Redesigning a minibinder for bacterial 6-phosphogluconolactonase

The target, a bacterial 6-phosphogluconolactonase: MKLEIYIFSDSQQLPDTLSRDFRRSLEVQANAGGSVFVALSGGSTPRIFFERLAVPPYREEIPWKTVHFFWGDERCVPPDDRESNFKMANDAFLSHVAIPDNNIHRVMGENPPQSEVKRYENEIRNHVPLGTRGLPQFDWIFLGMGNDGHTASLFPGAITLLEKEALCVIAEHPTSGQKRISLTLPVINNAKRISFLVTGAEKATIVREILKKSPSSLNYPAAKVKPFNGVLEWYLDTSAAKGL

The starting minibinder: RVYIFHLSIKYNDDDDEEYEVDLEIIIYGDGDEAKEKFAQIKEGFEEFIKYDDDFEEIEFRPREYDDDDDF

The two are predicted to dock like this:
Amino acid sequence: MKLEIYIFSDSQQLPDTLSRDFRRSLEVQANAGGSVFVALSGGSTPRIFFERLAVPPYREEIPWKTVHFFWGDERCVPPDDRESNFKMANDAFLSHVAIPDNNIHRVMGENPPQSEVKRYENEIRNHVPLGTRGLPQFDWIFLGMGNDGHTASLFPGAITLLEKEALCVIAEHPTSGQKRISLTLPVINNAKRISFLVTGAEKATIVREILKKSPSSLNYPAAKVKPFNGVLEWYLDTSAAKGL
Amino acid sequence: RVYIFHLSIKYNDDDDEEYEVDLEIIIYGDGDEAKEKFAQIKEGFEEFIKYDDDFEEIEFRPREYDDDDDF
């Protein structure tokens, strides 16, 4: 496994560096005549990255017709709800760039969860090419991490962490009971590239425990993200990295 | 300015399977602050690896680049 840790002392270098690499990666794939399949996250750190994509030079230079966006997780709410991961990405960049509507594959959080989890699995199967494990293989998955070490909507101690065959699961937020649709660990770990976008001092203890393999990290879903045959990246500010 | 620290780490997991991690740590920042952070992280990983029974083989390939270096 290749593990890369990027630490930024300047809050603007993280989104700038990630946006440059995102443009370059999409340009490489577009020049090869292929499409790029990307799963997005919610959260404040991914939002900063999305906002950078929405302005020059990235807005004009990224080959938006070659990328397909999916979500690693979504709240079971309408797409205009303030808690929707789609709404955040749409406001931050998707409505501001020349991406075809057919290339945006949102979780339809307004649908009944039992119906939507199956619909979204089929959406993934119909678009995302299979990898070597007979699973859909994303080119790039972006992940956040909660203060409890959860990622996507895979929460500590949840039975959904044990899923080995389904692409998606219905999850529940442990405190509020809010329903969510999440990719499973097998789908996440089948990706070619996985990037954690994690900032802030409140994350520092969990980041240290995961990256230094403390016994306490065994309870963190984020610590179970280990690409089968890909690259794992952590994008940190100095506050989140202070325990390293 | 960019500081790069590269480690190659081999260890056995709980199932006695040999596990290899190629770790690269890249620090973006200005001068002395980023250099101090790099030195702290490097020392911390060197100390962590030295005393952890789960690690069988450790290889360090540290590099440091100044502001004038291209990457």
């Amino acid at each position: 496994m290749k593990l890369e840790i990027y630490i930024f002392s300047d809050s603007q270098q993280l989104p700038d560096t990630l946006s440059r690499d995102f443009r370059r990666s999409l340009e490489v794939q577009a020049n090869a005549g292929g499409s790029v399949f990307v799963a997005l996250s919610g959260g404040s750190t991914p939002r900063i990255f999305f906002e950078r994509l929405a302005v020059p030079p990235y807005r004009e230079e990224i080959p938006w017709k070659t990328v397909h966006f999916f979500w690693g997780d979504e709240r079971c709410v309408p797409p205009d709800d303030r808690e929707s991961n789609f709404k955040m990405a749409n406001d931050a960049f998707l409505s501001h760039v020349a991406i075809p509507d057919n290339n945006i594959h949102r979780v339809m959080g307004e649908n009944p969860p039992q119906s939507e989890v199956k619909r979204y699995e089929n959406e993934i199967r119909n678009h995302v090419p299979l990898g070597t494990r007979g699973l859909p293989q994303f080119d790039w998955i972006f992940l956040g991490m909660g203060n409890d070490g959860h990622t996507a909507s895979l929460f500590p101690g949840a039975i959904t962490l044990l899923e080995k065959e389904a692409l998606c699961v219905i999850a529940e937020h442990p405190t509020s009971g809010q329903k969510r649709i999440s990719l499973t660990l097998p789908v996440i770990n089948n990706a070619k590239r996985i990037s954690f976008l994690v900032t802030g001092a409140e994350k520092a203890t969990i980041v240290r425990e995961i990256l230094k393999k403390s016994p306490s990290s065994l309870n963190y879903p984020a610590a179970k993200v280990k690409p089968f045959n890909g690259v794992l990246e952590w994008y940190l500010d100095t506050s989140a990295a202070k325990g390293l | 300015r960019v500081y790069i620290f590269h480690l190659s780490i081999k260890y056995n997991d709980d199932d006695d399977e040999e596990y290899e991690v190629d770790l690269e740590i890249i620090i973006y920042g200005d001068g002395d602050e980023a250099k101090e952070k790099f030195a702290q992280i490097k020392e911390g990983f060197e100390e962590f690896i030295k005393y952890d029974d789960d690690f069988e083989e450790i290889e360090f390939r540290p590099r440091e680049y100044d502001d004038d270096d291209d990457f």

All structures and binding outcomes here come from computer prediction, and none has been measured in an experiment.

The first variant swaps the binder's I to M at position 26, Y to H at 28 and G to Q at 44. It is a poorer predicted binder. In the starting design, I26 and Y28 belong to the second strand, which pairs backbone to backbone with the target's I5, I7 and S9, while their side chains rest on target Y6, F8 and T17. Helix residue G44 only grazes target K212. The variant has no reliable pose, so the starting design remains the current lead.

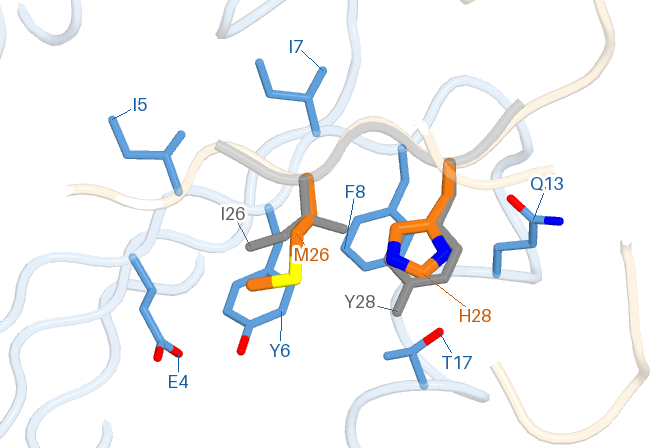
Y28H and I26M near target Y6, F8 and T17, with old side chains in gray, new ones in orange and target residues in blue. These views use one predicted model apiece and draw its polar contacts as dashes; the discussion ignores those that don't recur across predictions.

Next come Y to L at position 28 and K to I at 37. Predicted binding is essentially unchanged. L28 keeps the backbone bonds and the contact with target F8 but leaves T17. In the helix, I37 trades a hydrogen bond to the backbone of target A241 for packing on T238. Neither swap is kept, though the result suggests that position 28 can do without a ring.

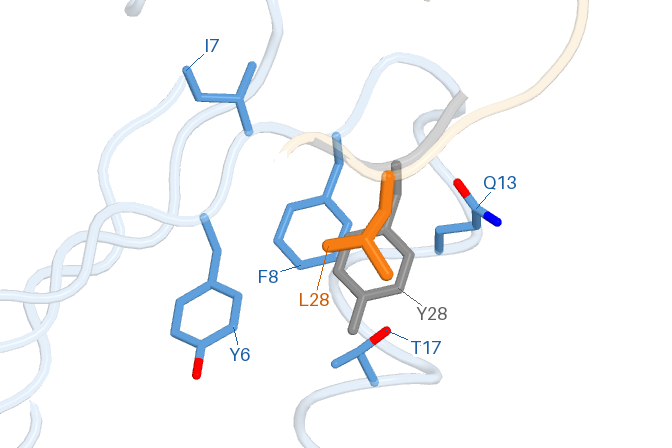
Y28L beside target Y6, F8 and T17.

With Y to Q at position 11, I to V at 26 and I to F at 41, the modelled interaction gets much weaker. In the current lead, Y11 lies against target K213 and hydrogen-bonds to it, I26 touches target Y6, and I41 meets target L244. Smaller side chains may cover the first two sites less well, but no dependable pose emerges to test that idea.

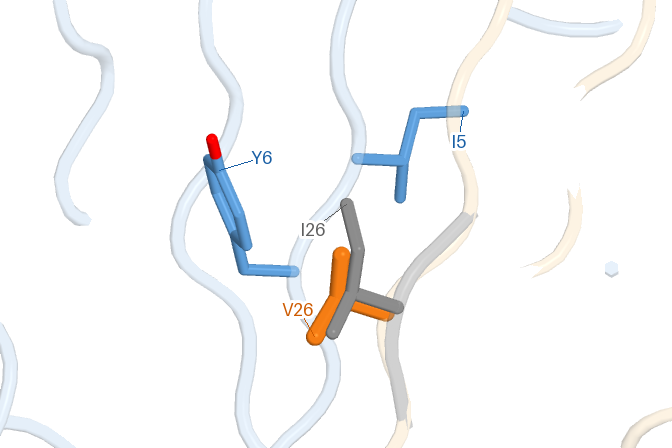
I26V next to target I5 and Y6.

Swapping G to M at position 29 and K to R at 37 leaves expected affinity about level. M29, on the pairing strand, reaches target S9 and T238, and R37 bonds to the backbone of target L244 as well as A241. Binder D70 also gains a salt bridge with target R20. These added contacts bring no clear benefit, and the current lead stays.

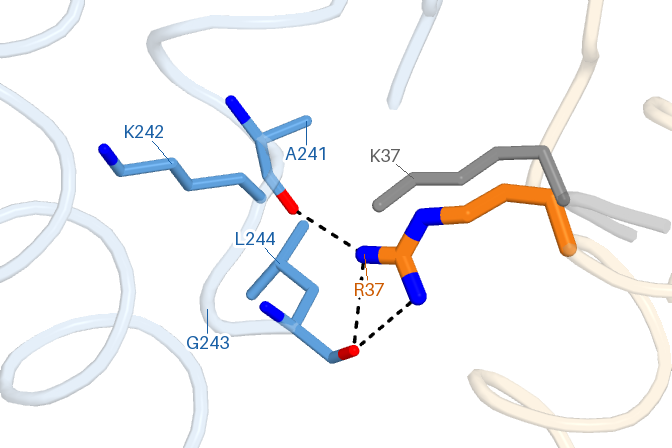
K37R near target A241 and L244.

The next variant has D to W at position 22, I to Y at 41 and F to G at 45. It is a far poorer predicted binder. D22 normally pairs with the backbone of target M1 and L3, while I41 and F45 lean on target L244 and K212. Glycine removes a packing side chain and tends to destabilize helices, a plausible cost, although the variant's placement is too uncertain to show it.

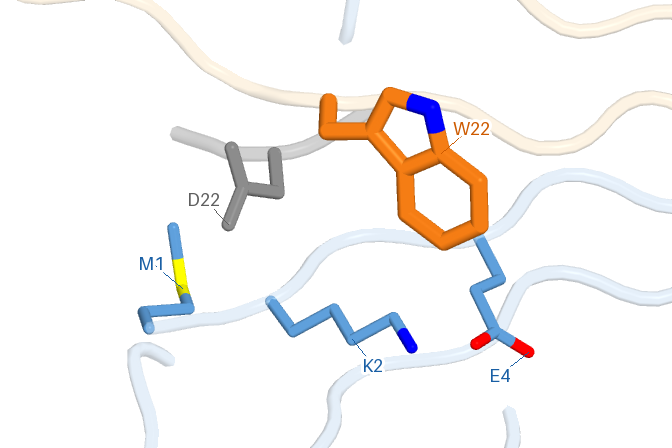
D22W alongside target M1, K2 and E4.

Changing I to F at position 27, G to N at 29 and Q to H at 40 is expected to reduce affinity. I27 sits against target I7 in the current lead, whereas G29 and Q40 hardly reach the target. A ring might crowd the space by I7, but without a trustworthy pose this is conjecture.

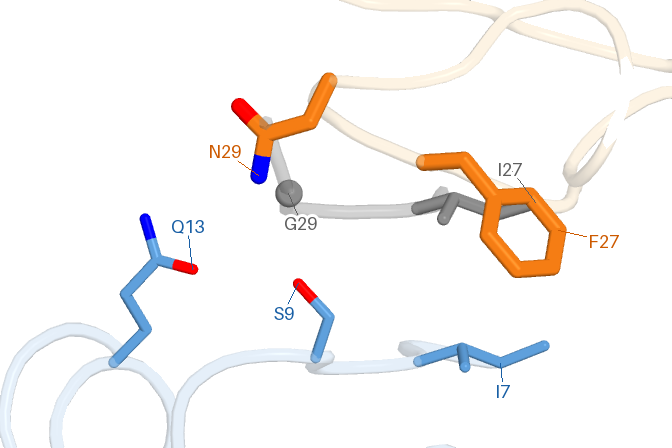
I27F and G29N near target I7, S9 and Q13, with the variant laid onto the earlier design's pose.

Now take E to W at position 20, V to A at 21 and F to L at 48. The modelled interaction gets much stronger. Locally, contacts shrink: positions 20 and 22 lose their backbone bonds to target M1, and A21 touches M1 but, unlike valine, not L3. L48 rests on target K212 as phenylalanine did. The gains are on the binder's first strand, where I9 and K10 engage target K213 and Y11 reaches M1. Smaller side chains may let the binder settle differently, though no single swap can take the credit. This variant becomes the current lead.

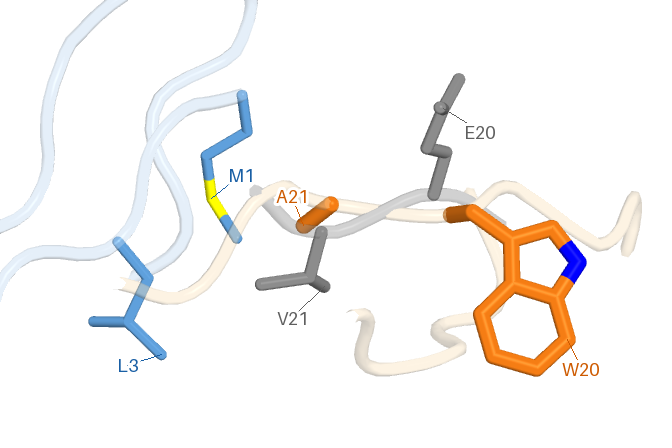
V21A and E20W near target M1 and L3.

On this new background, F to Y at position 45, D to E at 67 and F to R at 71 give a poorer predicted binder. Y45 still lies on target K212 and adds a hydrogen bond to the backbone of target L211. Loop positions 67 and 71 make no lasting target contact before or after. The contacts do not account for the decline, and the swaps are dropped.

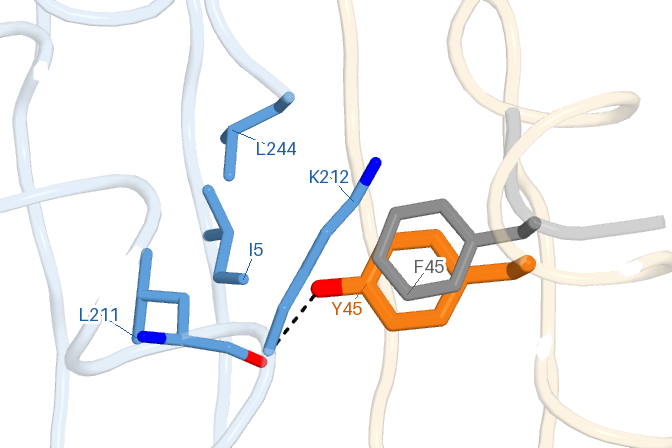
F45Y near target L211, K212 and L244.

The following variant pairs E to S at position 24 with L to F at 48. It is expected to reduce affinity sharply. S24 preserves the backbone pairing with target L3 and I5 and removes a negative charge near target E4, which ought to help. F48 still meets target K212, but binder F55 loses that residue, and binder E33 and Q40 lose contacts with target S9 and K242. The returning ring may disturb how the helix and loop sit.

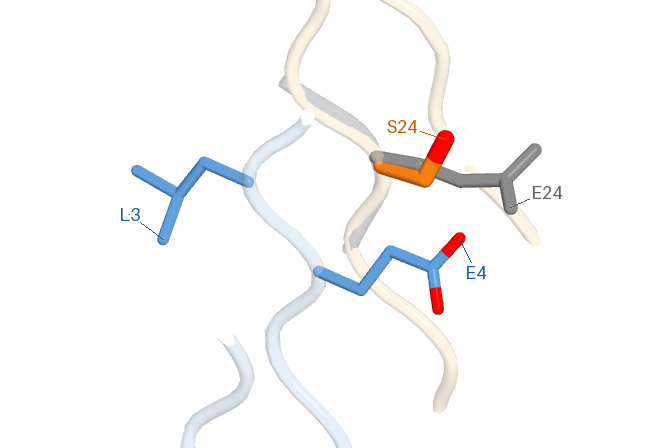
E24S beside target L3 and E4.

With I to V at position 27, E to K at 33 and F to N at 55, predicted binding falls steeply. V27 holds on to target I7, but K33 gives up glutamate's contacts with target S9 and T238. In the loop, N55 leaves target K212 and K213, and binder D54 loses its salt bridge to K213. Lysines have long hydrocarbon stems that a phenyl ring can cover, and a small polar asparagine is probably a poor substitute.

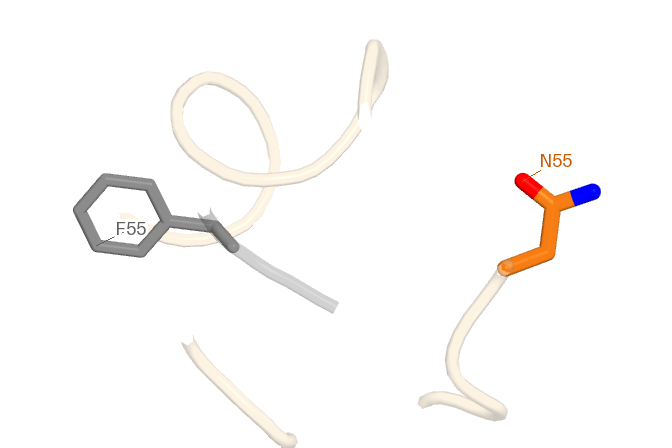
F55N, with the old binder laid onto the new pose and no target residue close enough to be drawn.

Another variant carries K to Y at position 10, F to Y at 55 and D to Q at 68. The modelled interaction gets far weaker. In the current lead, K10 makes a backbone hydrogen bond to target K213, F55 covers target K212 and K213, and D68 just brushes target R20. Two swaps thus fall at the lysine patch, but no credible pose is available to show which matters.

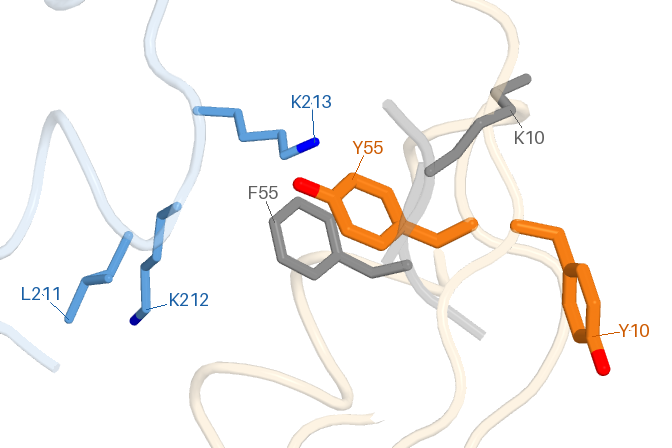
F55Y and K10Y around target L211, K212 and K213.

Along the pairing strand, A to L at position 21, E to V at 24 and I to L at 26 make a much poorer predicted binder. L21 still touches target M1, V24 now packs on target E4, and L26 stays on target Y6. However, the first strand loses the contacts from I9 and K10 to target K213 and from Y11 to M1. Extra bulk at 21 may undo the earlier settling, though the other swaps could contribute.

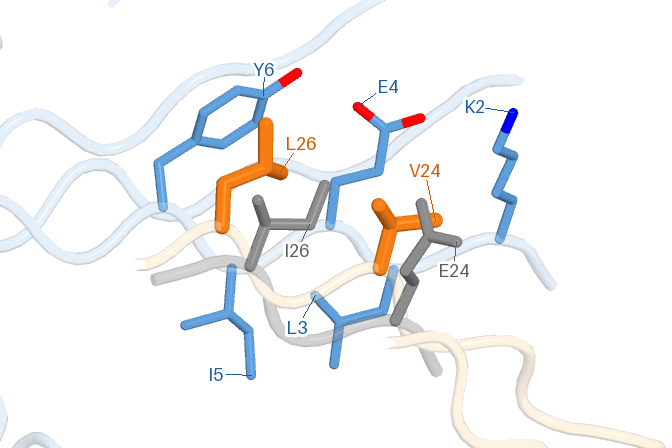
E24V and I26L along target residues K2 to Y6.

Two swaps seen before now come together: I to V at position 27 and F to R at 71. The combination is expected to enhance affinity. V27 keeps the contact with target I7, and R71, like the phenylalanine, has no stable target partner. Binder K37 gains a bond to the backbone of target K242, while E33 slips off target S9. These shifts explain little, but the pair becomes part of the current lead. Each swap previously appeared in a weaker predicted binder, which shows how easily companions can mask a useful or harmless change.

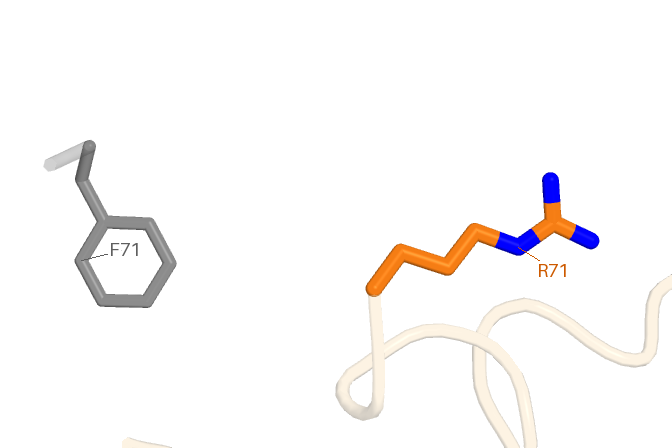
F71R, with the old binder laid onto the new pose and no target residue near enough to appear.

Swapping E to S at position 33 and L to W at 48 greatly weakens the modelled interaction. E33 by now only skims target T238, whereas L48 sits on target K212. The variant cannot be placed reliably, but the outcome fits the idea that a large ring at 48 is hard to accommodate.

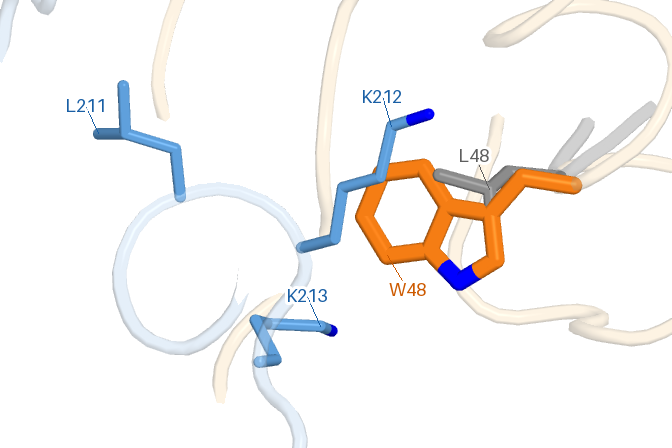
L48W near target L211, K212 and K213.

Then come E to S at position 24, Y to L at 28 and G to S at 44. This is a better predicted binder. S24 removes the like charge beside target E4 while keeping the strand paired, and L28 preserves tyrosine's backbone bonds and its packing on target Y6 and F8. S44 hydrogen-bonds to target K212, which glycine scarcely reached. Binder D22 regains its bond to target M1, although I25 and K37 lose contacts. Charge relief and the serine bond are plausible contributors, and all three swaps enter the current lead. The earlier setback with S24 now seems more likely due to its companion, F48.

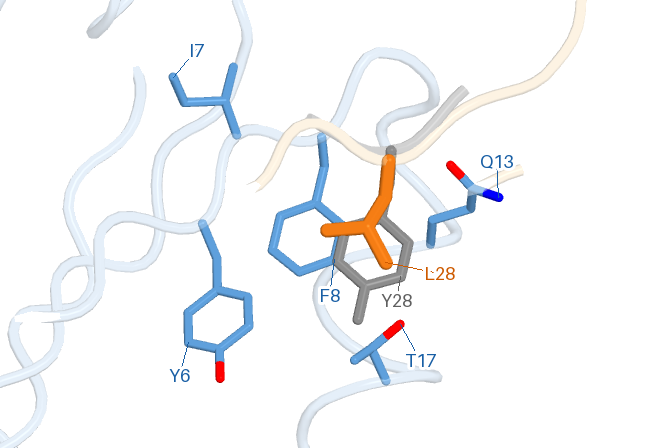
Y28L against target Y6 and F8.

With L to F at position 23, L to F at 48 and D to R at 70, expected affinity drops substantially. L23 spans target L3 and I5, but F23 reaches only L3. F48 remains on target K212, and position 70 has no steady contact either way. The first strand again loses its contacts from I9 and K10 to target K213 and from Y11 to M1, perhaps because the rings shift the binder.

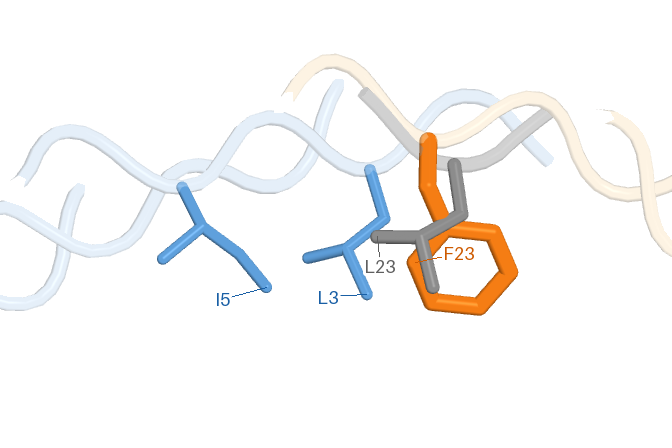
L23F next to target L3 and I5.

Changing L to I at position 28, G to L at 29 and D to Q at 54 yields a far poorer predicted binder. I28 loses the bonds to target S9 and the packing on Y6, even as L29 reaches target F8, S9 and T238. Neutral Q54 still touches target K213 but cannot form aspartate's salt bridge. The same first-strand contacts disappear, and these losses seem to outweigh a new salt bridge from binder D13 to target K226.

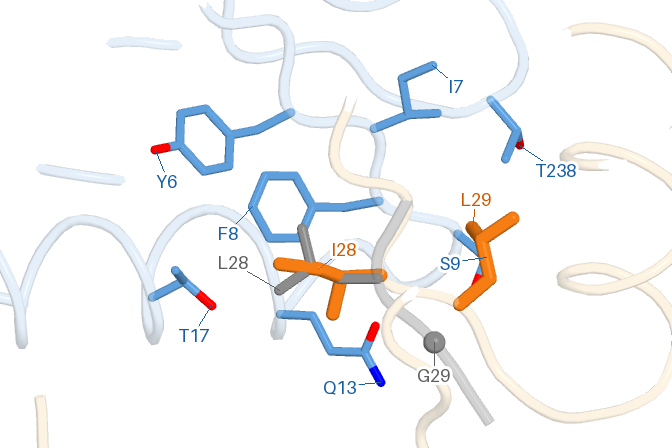
L28I and G29L near target Y6, F8, S9 and T238.

The best design overall is therefore the current lead, which carries W20, A21, S24, V27, L28, S44, L48 and R71. It is a far better predicted binder than the start, and its interface is modelled with confidence.

The final sequence: RVYIFHLSIKYNDDDDEEYWADLSIIVLGDGDEAKEKFAQIKESFEELIKYDDDFEEIEFRPREYDDDDDR

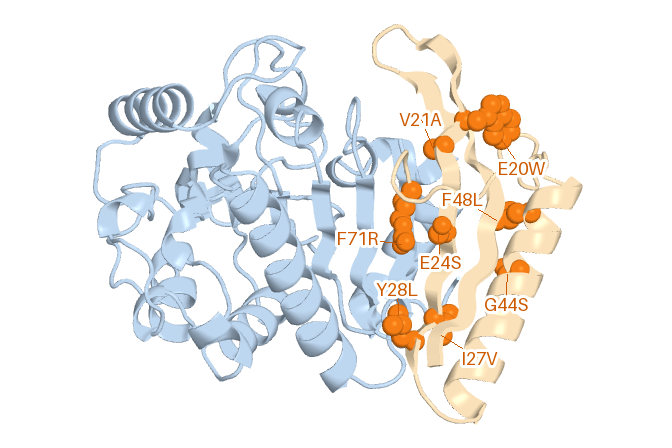
The whole final complex, with the target in pale blue, the binder in pale orange and side chains that differ from the start as orange spheres.

For this target, the predictions favor a binder strand that pairs through positions 22, 24, 26 and 28 with the target backbone from M1 to S9. Its side chains are best kept modest and mostly nonpolar: A21 on target M1, L23 on L3 and I5, I26 on Y6, V27 on I7, and L28 on Y6 and F8. Position 24 appears to suit a small neutral residue beside target E4.

The predictions also favor surrounding target K212 and K213. Binder I9, Y11, F45, L48 and F55 supply nonpolar surface for the lysine stems, while S44 and the K10 backbone offer hydrogen bonds and D54 an opposite charge. Nearby, I41 covers target L244.

They disfavor rings at binder positions 23, 27, 41 and 48, replacing I26, F45 or F55, and removing the charge at 54, although each warning rests on swaps made in groups. Above all, they favor keeping both the strand pairing and the hold on the lysines, since new contacts elsewhere do not appear to make up for losing either.